# An antibody Fv at the surface of a Brevibacillus PqqD family protein

The starting design is an antibody Fv that meets its target, a PqqD family protein from Brevibacillus, through all three VH CDR loops and CDR-L1 of VL. Every structure and binding effect described here is inferred by computation rather than observed.

Target: MRIFTKKQHRNLLTMRPILAKRITLEKTEEGISTVIIPRDSWLERLSVRYLRQPAVFRIKLDTLGSYVITRCTGAHTVAEIADEIRHEFGEQAEPVLPRLSQFLQMIDSNQWVTWREHE

Starting design: VH: EVQLVESGGGLVQPGGSLRLSCAASGFTFSLYYMHWVRQAPGKGLEWVARIYPSSGSTRYADSVKGRFTISADTSKNTAYLQMNSLRAEDTAVYYCAREASYLWIPDGGFDYWGQGTLVTVSS VL: DIQMTQSPSSLSASVGDRVTITCRASQDISDDLIKRLAWYQQKPGKAPKLLIYWASRLQSGVPSRFSGSGSGTDFTLTISSLQPEDFATYYCQQTVSYPLTFGQGTKVEIK

Predicted structure:
């Protein structure tokens, strides 16, 4: 389910992002995560085998992106993540909700996360 | 306003040492990758080293490994490049630069640069 | 290491001309999310100035006559109508892997 489609009318703040099972995280430096995305579609496997492309995409996140992605476990609502960002990073993270929403939209559209409704 | 100010350049003999400083202001220094890039007179740009100040993690170009050390002091918002065993081919303008991060993804190029400091290695 | 090759090495153009500079990477530097390719302008005695990041995104404060495109190994910087202040040297840069590498530069001169 894509939470950012125009057919979806759910309140984002109460939703809980969950890192998709095919995605792994690698901690490459203190506070920095790299998102590991397998190239495993049939076209991507051809690219790896015959065009000598890497078997995975590797996408490094900055400190704020790393902070958010590691909390995409299903244990935290978007509202809770926003509050934690404000507490941890203060003024430099403002405006938190617009930035967090843009980040979540990007990772949702790339299928890095799925969503769980409230509890 | 983001500012980067380099200092410490000058004339030095081969085999000598210099320490460059890059004083940063206008942003949270510890959260950005900081780089040194050099440009020999009349030549193109060459990446030298980078540091992530909060972790102290470093990377170097092969041409400077073992001779140059990048470091950072987060309490002073300053990055340093210690240059030892200098050679004539190290003669260049040395820039410090901040790596941009957009949508919390770094690798957005270098959005702010200092004005550069000239290092001349000559006997 | 990823080598970045620009062409042409230099060009002469008049104010108002459309200018195109190409940059070729020695291996594919695209991914599904972003293309880690930047373009810089440098005038003599000055630090480089970021124009384009992620191959096609315009940096804040950069005139809209500048644009970037490309994917895979081939990337292009275009100046749609050259202005007097655009006579400079232009560099591409990959930010995919260390060592970070720049193209050799393209000098744009007044005809």
């Amino acid at each position: 389910m894509r939470i950012f489609t125009k057919k979806q009318h759910r309140n984002l703040l109460t939703m809980r992002p969950i890192l998709a099972k095919r995605i792994t995280l690698e901690k490459t430096e203190e506070g920095i995560s790299t998102v590991i995305i397998p190239r495993d579609s049939w076209l991507e496997r051809l690219s790896v085998r015959y065009l000598r492309q890497p078997a995975v995409f590797r996408i490094k996140l900055d400190t704020l992106g790393s902070y958010v992605i590691t909390r995409c476990t299903g244990a935290h609502t978007v509202a809770e993540i926003a509050d934690e960002i404000r507490h941890e990073f203060g003024e430099q993270a403002e405006p938190v909700l617009p930035r967090l929403s843009q980040f979540l939209q990007m990772i949702d559209s790339n299928q890095w996360v799925t969503w769980r409704e409230h509890e | 306003e983001v500012q980067l100010v380099e200092s410490g350049g000058g004339l030095v003999q081969p085999g000598g040492s210099l320490r460059l400083s890059c004083a940063a202001s206008g942003f949270t220094f510890s959260l950005y990758y900081m780089h040194w890039v050099r440009q020999a007179p009349g030549k193109g740009l060459e990446w030298v080293a980078r540091i992530y100040p909060s972790s102290g993690s470093t990377r170097y170009a092969d041409s400077v490994k073992g001779r140059f050390t990048i470091s950072a002091d987060t309490s002073k918002n300053t990055a340093y490049l210690q240059m030892n065993s200098l050679r004539a081919e190290d003669t260049a303008v040395y820039y410090c630069a901040r790596e941009a991060s957009y949508l919390w993804i770094p690798d957005g190029g270098f959005d702010y640069w200092g004005q550069g400091t000239l290092v001349t290695v000559s006997s | 290491d990823i080598q970045m090759t620009q062409s042409p090495s230099s060009l002469s153009a008049s104010v108002g001309d459309r200018v195109t500079i190409t940059c070729r990477a020695s291996q594919d530097i695209s991914d599904d999310l972003i293309k880690r390719l930047a373009w810089y302008q440098q005038k003599p005695g000055k630090a480089p100035k970021l124009l384009i990041y992620w191959a096609s995104r315009l940096q804040s404060g950069v005139p809209s006559r500048f644009s970037g495109s490309g994917s895979g190994t081939d990337f292009t910087l275009t100046i749609s109508s050259l202005q007097p202040e655009d006579f400079a040297t232009y560099y591409c840069q990959q930010t995919v892997s260390y060592p970070l590498t720049f193209g050799q530069g393209t000098k744009v001169e007044i005809k």

Numbering is sequential along each chain, with no antibody scheme applied, and binder residues are marked VH or VL. CDR-H3 lies along target Lys60 to Asp62 and reaches the helices carrying Leu64 and Phe103. To one side, CDR-H1 and CDR-H2 meet target Glu29, Thr63 and Gln92. To the other, CDR-L1 covers target Phe57, Ile59 and their neighbours. Each candidate is built from the running best and compared with it.

## CDR-H3 and the neighbouring CDR-L1 patch

VH W104V replaces a tryptophan that makes a backbone hydrogen bond with target Asp62 and nestles among Leu64, Gly65, Val68, Arg99, Leu100 and Phe103. The verdict on W104V is greatly reduced predicted binding. No reliable placement on the target emerges, probably because valine is too small to fill this largely nonpolar pocket.

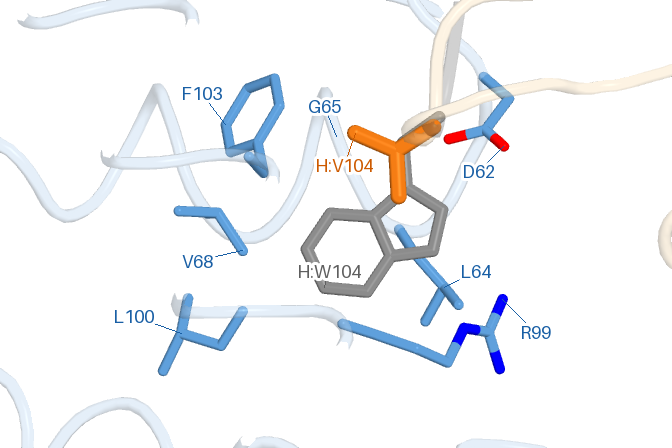
VH W104V is shown with the old side chain gray, the new one orange, and target residues including Asp62, Leu64 and Phe103 blue. Each close-up shows one of several predicted models, with close polar atoms joined by dashes; the discussion ignores those that don't recur across predictions.

VH D107P changes an aspartate that forms a salt bridge with target Lys60. My guess from the modelling is that D107P weakens binding severely. The binding position becomes uncertain. The lost charge need not be the cause, since proline also restricts the backbone and may distort CDR-H3.

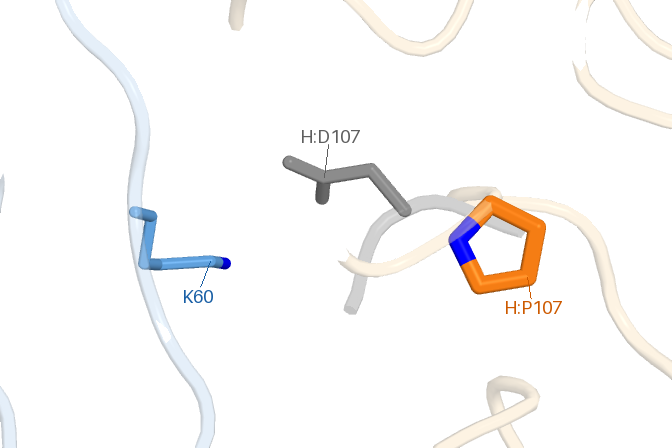
VH D107P is laid onto the earlier design's pose beside target Lys60.

VL L33H puts histidine where leucine touches target Ile59, Met106, Asn110 and Trp112. Summary for L33H: a large predicted setback, so the starting design remains the running best. The complex cannot be modelled with confidence, and a polar ring likely suits this mostly hydrophobic patch poorly.

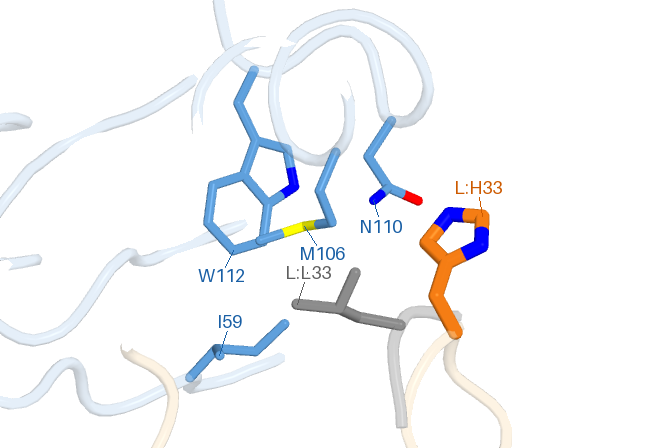
VL L33H appears with target Ile59, Met106, Asn110 and Trp112.

VL D32F/L33F changes that same leucine and the adjacent aspartate, which rests against target Phe57 close to the similarly charged Glu44. The verdict on D32F/L33F is improved predicted binding, and this candidate becomes the running best. VL Phe32 still meets target Phe57, while VL Phe33 keeps the leucine's partners. Relief of charge repulsion and broader aromatic surfaces may both help, but neither substitution can be credited alone.

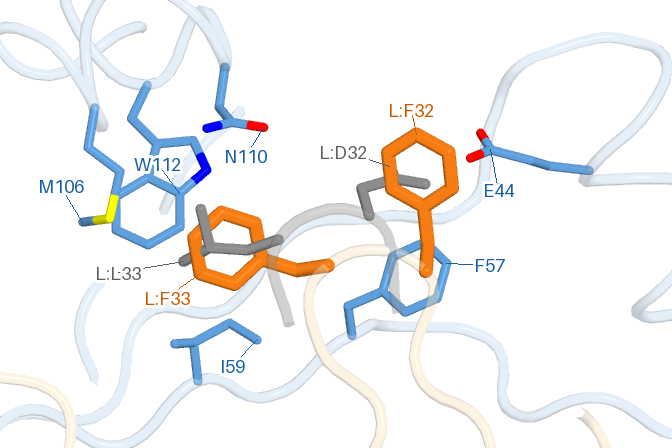
VL D32F/L33F appears with target Glu44, Phe57, Ile59, Met106, Asn110 and Trp112.

VH I105V shortens an isoleucine that contacts target Met106. My guess is that I105V sharply weakens modelled binding. No dependable pose results. The missing methyl group may matter for a close fit, although the contacts do not explain so large an effect.

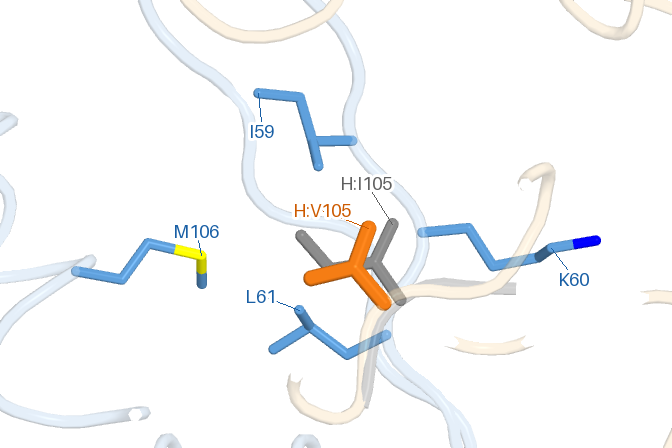
VH I105V appears with target Ile59, Lys60, Leu61 and Met106.

VL F33I replaces the new phenylalanine lying against target Ile59, Met106, Asn110 and Trp112. Summary for F33I: a computed setback, so phenylalanine stays. Isoleucine keeps the other partners but loses target Met106, suggesting that reach and shape matter here as well as hydrophobicity.

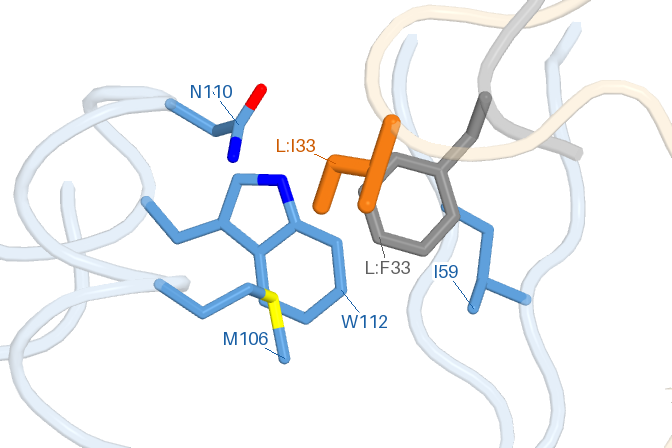
VL F33I is shown near target Ile59, Met106, Asn110 and Trp112.

## The helical pocket and the Phe57 strand

VH W104Q puts glutamine in place of the tryptophan seated between target Leu64 and Phe103. The verdict on W104Q is much reduced binding in the prediction. The Fv finds no trustworthy position, presumably because a flexible polar side chain cannot reproduce the broad indole ring.

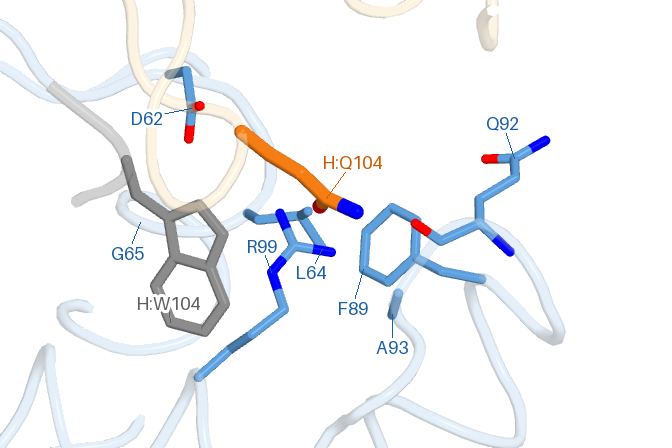
VH W104Q is laid onto the earlier design's pose near target Asp62, Leu64, Phe89 and Arg99.

VH W104L gives the same tryptophan's pocket a leucine. My guess is that W104L greatly weakens predicted binding. Again the pose is unresolved. Hydrophobicity alone appears insufficient, and the pocket probably needs tryptophan's size and flat shape.

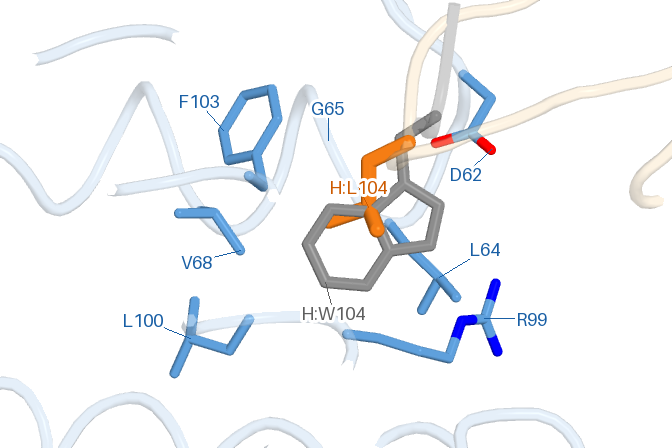
VH W104L appears with target residues including Leu64, Val68, Leu100 and Phe103.

VL D31M replaces an aspartate that leans on target Phe57. Summary for D31M: a major predicted setback, leaving the running best unchanged. No convincing complex emerges. Methionine often pairs well with aromatic rings, and the contacts offer no explanation for this result.

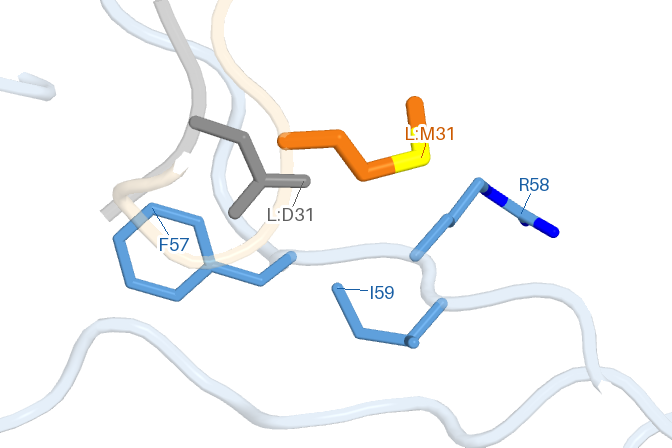
VL D31M is laid onto the earlier design's pose beside target Phe57, Arg58 and Ile59.

## Around target Lys60 and Glu29

VH P106L changes a proline that lies against target Lys60, Leu61 and Asp62. The verdict on P106L is improved computed binding, and it joins the running best. Leucine keeps those contacts and adds a backbone hydrogen bond with target Lys60. Unlike proline, it has a backbone NH to donate, which may explain the gain. Nearby, VH Tyr33, Arg50 and Tyr52 pick up contacts with target Glu30, while VH Tyr33 stops resting against target Lys60.

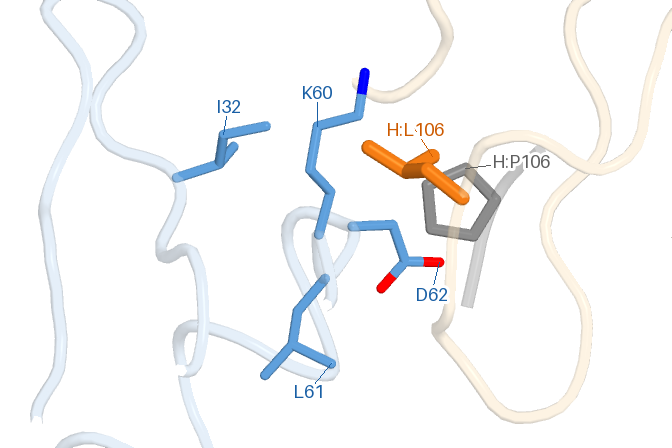
VH P106L appears with target Ile32, Lys60, Leu61 and Asp62.

VH D107G puts glycine in place of the aspartate paired with target Lys60. My guess from the prediction is that D107G strengthens binding, and it is carried forward. Glycine makes no lasting contact itself, but VH Tyr33 now hydrogen bonds to target Glu29 and Lys60, and the recent Glu30 contacts disappear. The salt bridge is evidently dispensable in this background. The contrast with proline suggests that backbone freedom lets the loop and its neighbours settle.

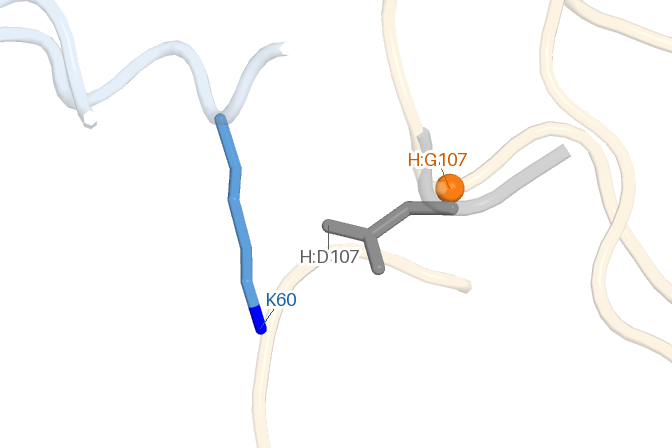
VH D107G appears beside target Lys60.

VH S55L replaces a CDR-H2 serine that, in the running best, hydrogen bonds to target Glu29. Summary for S55L: a predicted setback, so serine stays. Leucine touches target Glu29 and Glu30 without that bond. Elsewhere, VH Leu31 gains contact with target Gln92, and VH Leu106 loses target Ile32. A hydroxyl is probably a better neighbour than a hydrocarbon for these acidic side chains.

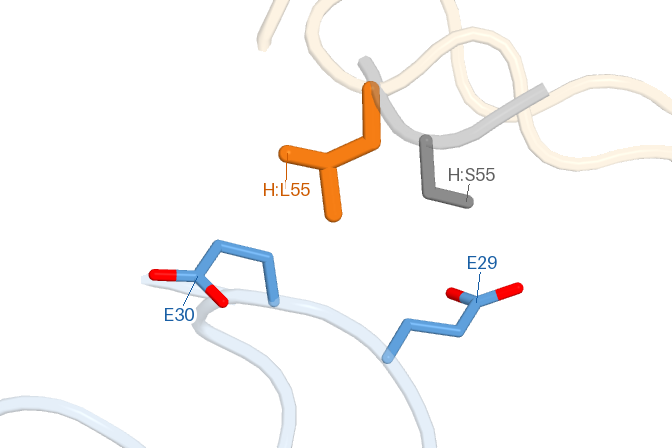
VH S55L appears with target Glu29 and Glu30.

## The rim and the pocket it surrounds

VL D31P changes an aspartate that now only grazes target Phe57 and Ile59. The verdict on D31P is essentially unchanged predicted binding, and it is not kept. Proline rests against target Phe57, VL Phe33 regains target Trp112, and VL Arg36 hydrogen bonds to the backbone of target Arg58. VH Ile105 loses target Ile59, so gains and losses may cancel.

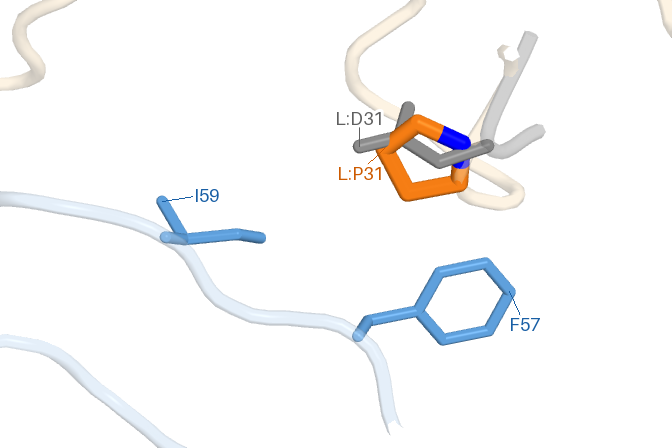
VL D31P appears with target Phe57 and Ile59.

VH L103R/VL D28L alters a leucine touching target Gln102 and an aspartate touching target Gln53. My guess is that the pair leaves modelled binding about the same, and the running best stands. Both new residues keep those partners, VH Arg103 also reaches target Met106, and VL Arg36 bonds to the backbone of target Arg58. These positions may be tolerant, though opposing effects cannot be excluded.

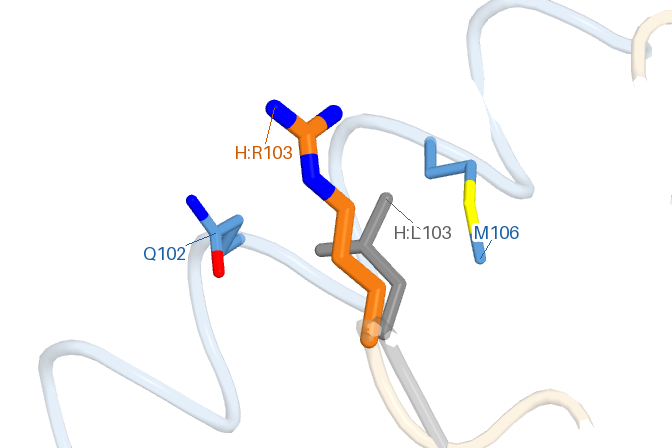
VH L103R appears with target Gln102 and Met106.

VH W104Q is now tested in the altered CDR-H3, where tryptophan still bonds to target Asp62 and fills the helical pocket. Summary for W104Q: a large predicted setback. Glutamine retains the backbone bond and touches target Asp62, Leu64, Gly65 and Phe103, but no longer reaches Val68, Arg99 or Leu100. VH Ser55 also loses its bond to target Glu29, and VH Leu106 its contact with target Ile32. Since the backbone bond survives, tryptophan's advantage likely lies in its ring.

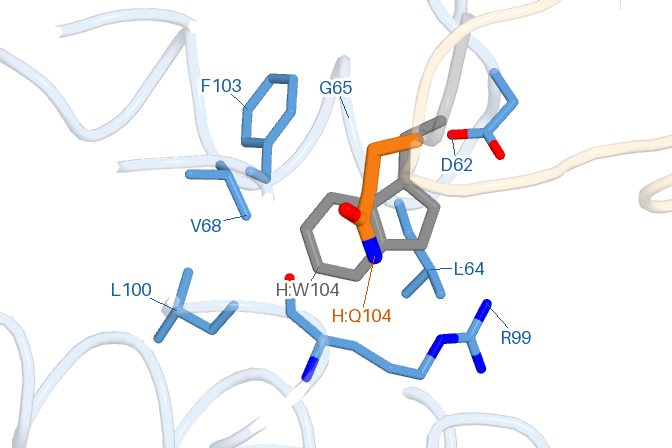
VH W104Q appears with target residues including Asp62, Val68, Arg99, Leu100 and Phe103.

VH L31R replaces a CDR-H1 leucine in faint contact with target Thr63 and Gln92. The verdict on L31R is roughly unchanged computed binding, so leucine remains. Arginine lies against target Thr63 and Phe89 and hydrogen bonds to Gln92. The cost of ordering a long charged side chain and stripping its water may offset these contacts.

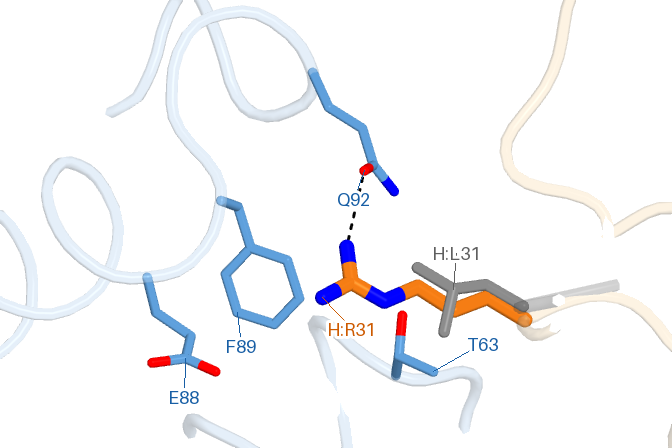
VH L31R appears with target Thr63, Glu88, Phe89 and Gln92.

## The whole interface

The best design overall carries VH P106L/D107G and VL D32F/L33F. It is predicted to bind far better than the starting design, with a confidently modelled interface.

Final design: VH: EVQLVESGGGLVQPGGSLRLSCAASGFTFSLYYMHWVRQAPGKGLEWVARIYPSSGSTRYADSVKGRFTISADTSKNTAYLQMNSLRAEDTAVYYCAREASYLWILGGGFDYWGQGTLVTVSS VL: DIQMTQSPSSLSASVGDRVTITCRASQDISDFFIKRLAWYQQKPGKAPKLLIYWASRLQSGVPSRFSGSGSGTDFTLTISSLQPEDFATYYCQQTVSYPLTFGQGTKVEIK

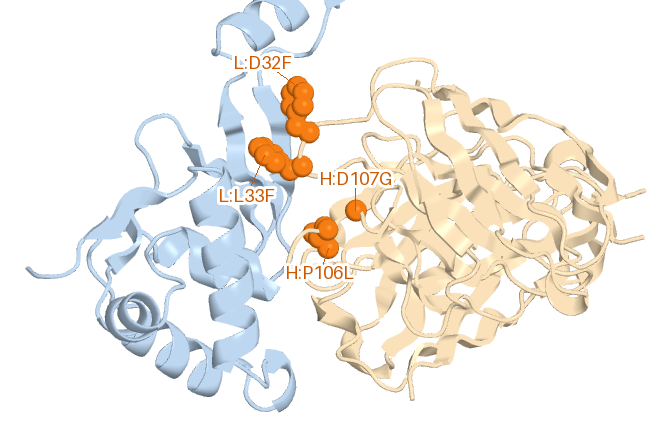
The final complex shows the target in pale blue, the binder in pale orange, and side chains that differ from the start as orange spheres.

The predictions favor a binder anchored by CDR-H3. They call for tryptophan at VH 104 to fill the helical pocket, isoleucine at VH 105 against target Ile59 and Met106, leucine at VH 106 with its backbone bonded to target Lys60, and a flexible glycine at VH 107. In CDR-L1 they favor phenylalanines at VL 32 and 33 as a pair, which in the final model meet target Phe57 and Asn110 respectively. Around target Glu29 they favor polar partners, supplied by the hydroxyls of VH Tyr33, Ser55 and Ser57 and the charge of VH Arg50.

The same predictions argue against smaller side chains at VH 104 or 105, proline at VH 107, leucine at VH 55, methionine at VL 31, and histidine or isoleucine at VL 33. Extra contacts at the rim bring little expected benefit by themselves, so keep the pocket filled and the CDR-H3 backbone paired with the target before looking further out.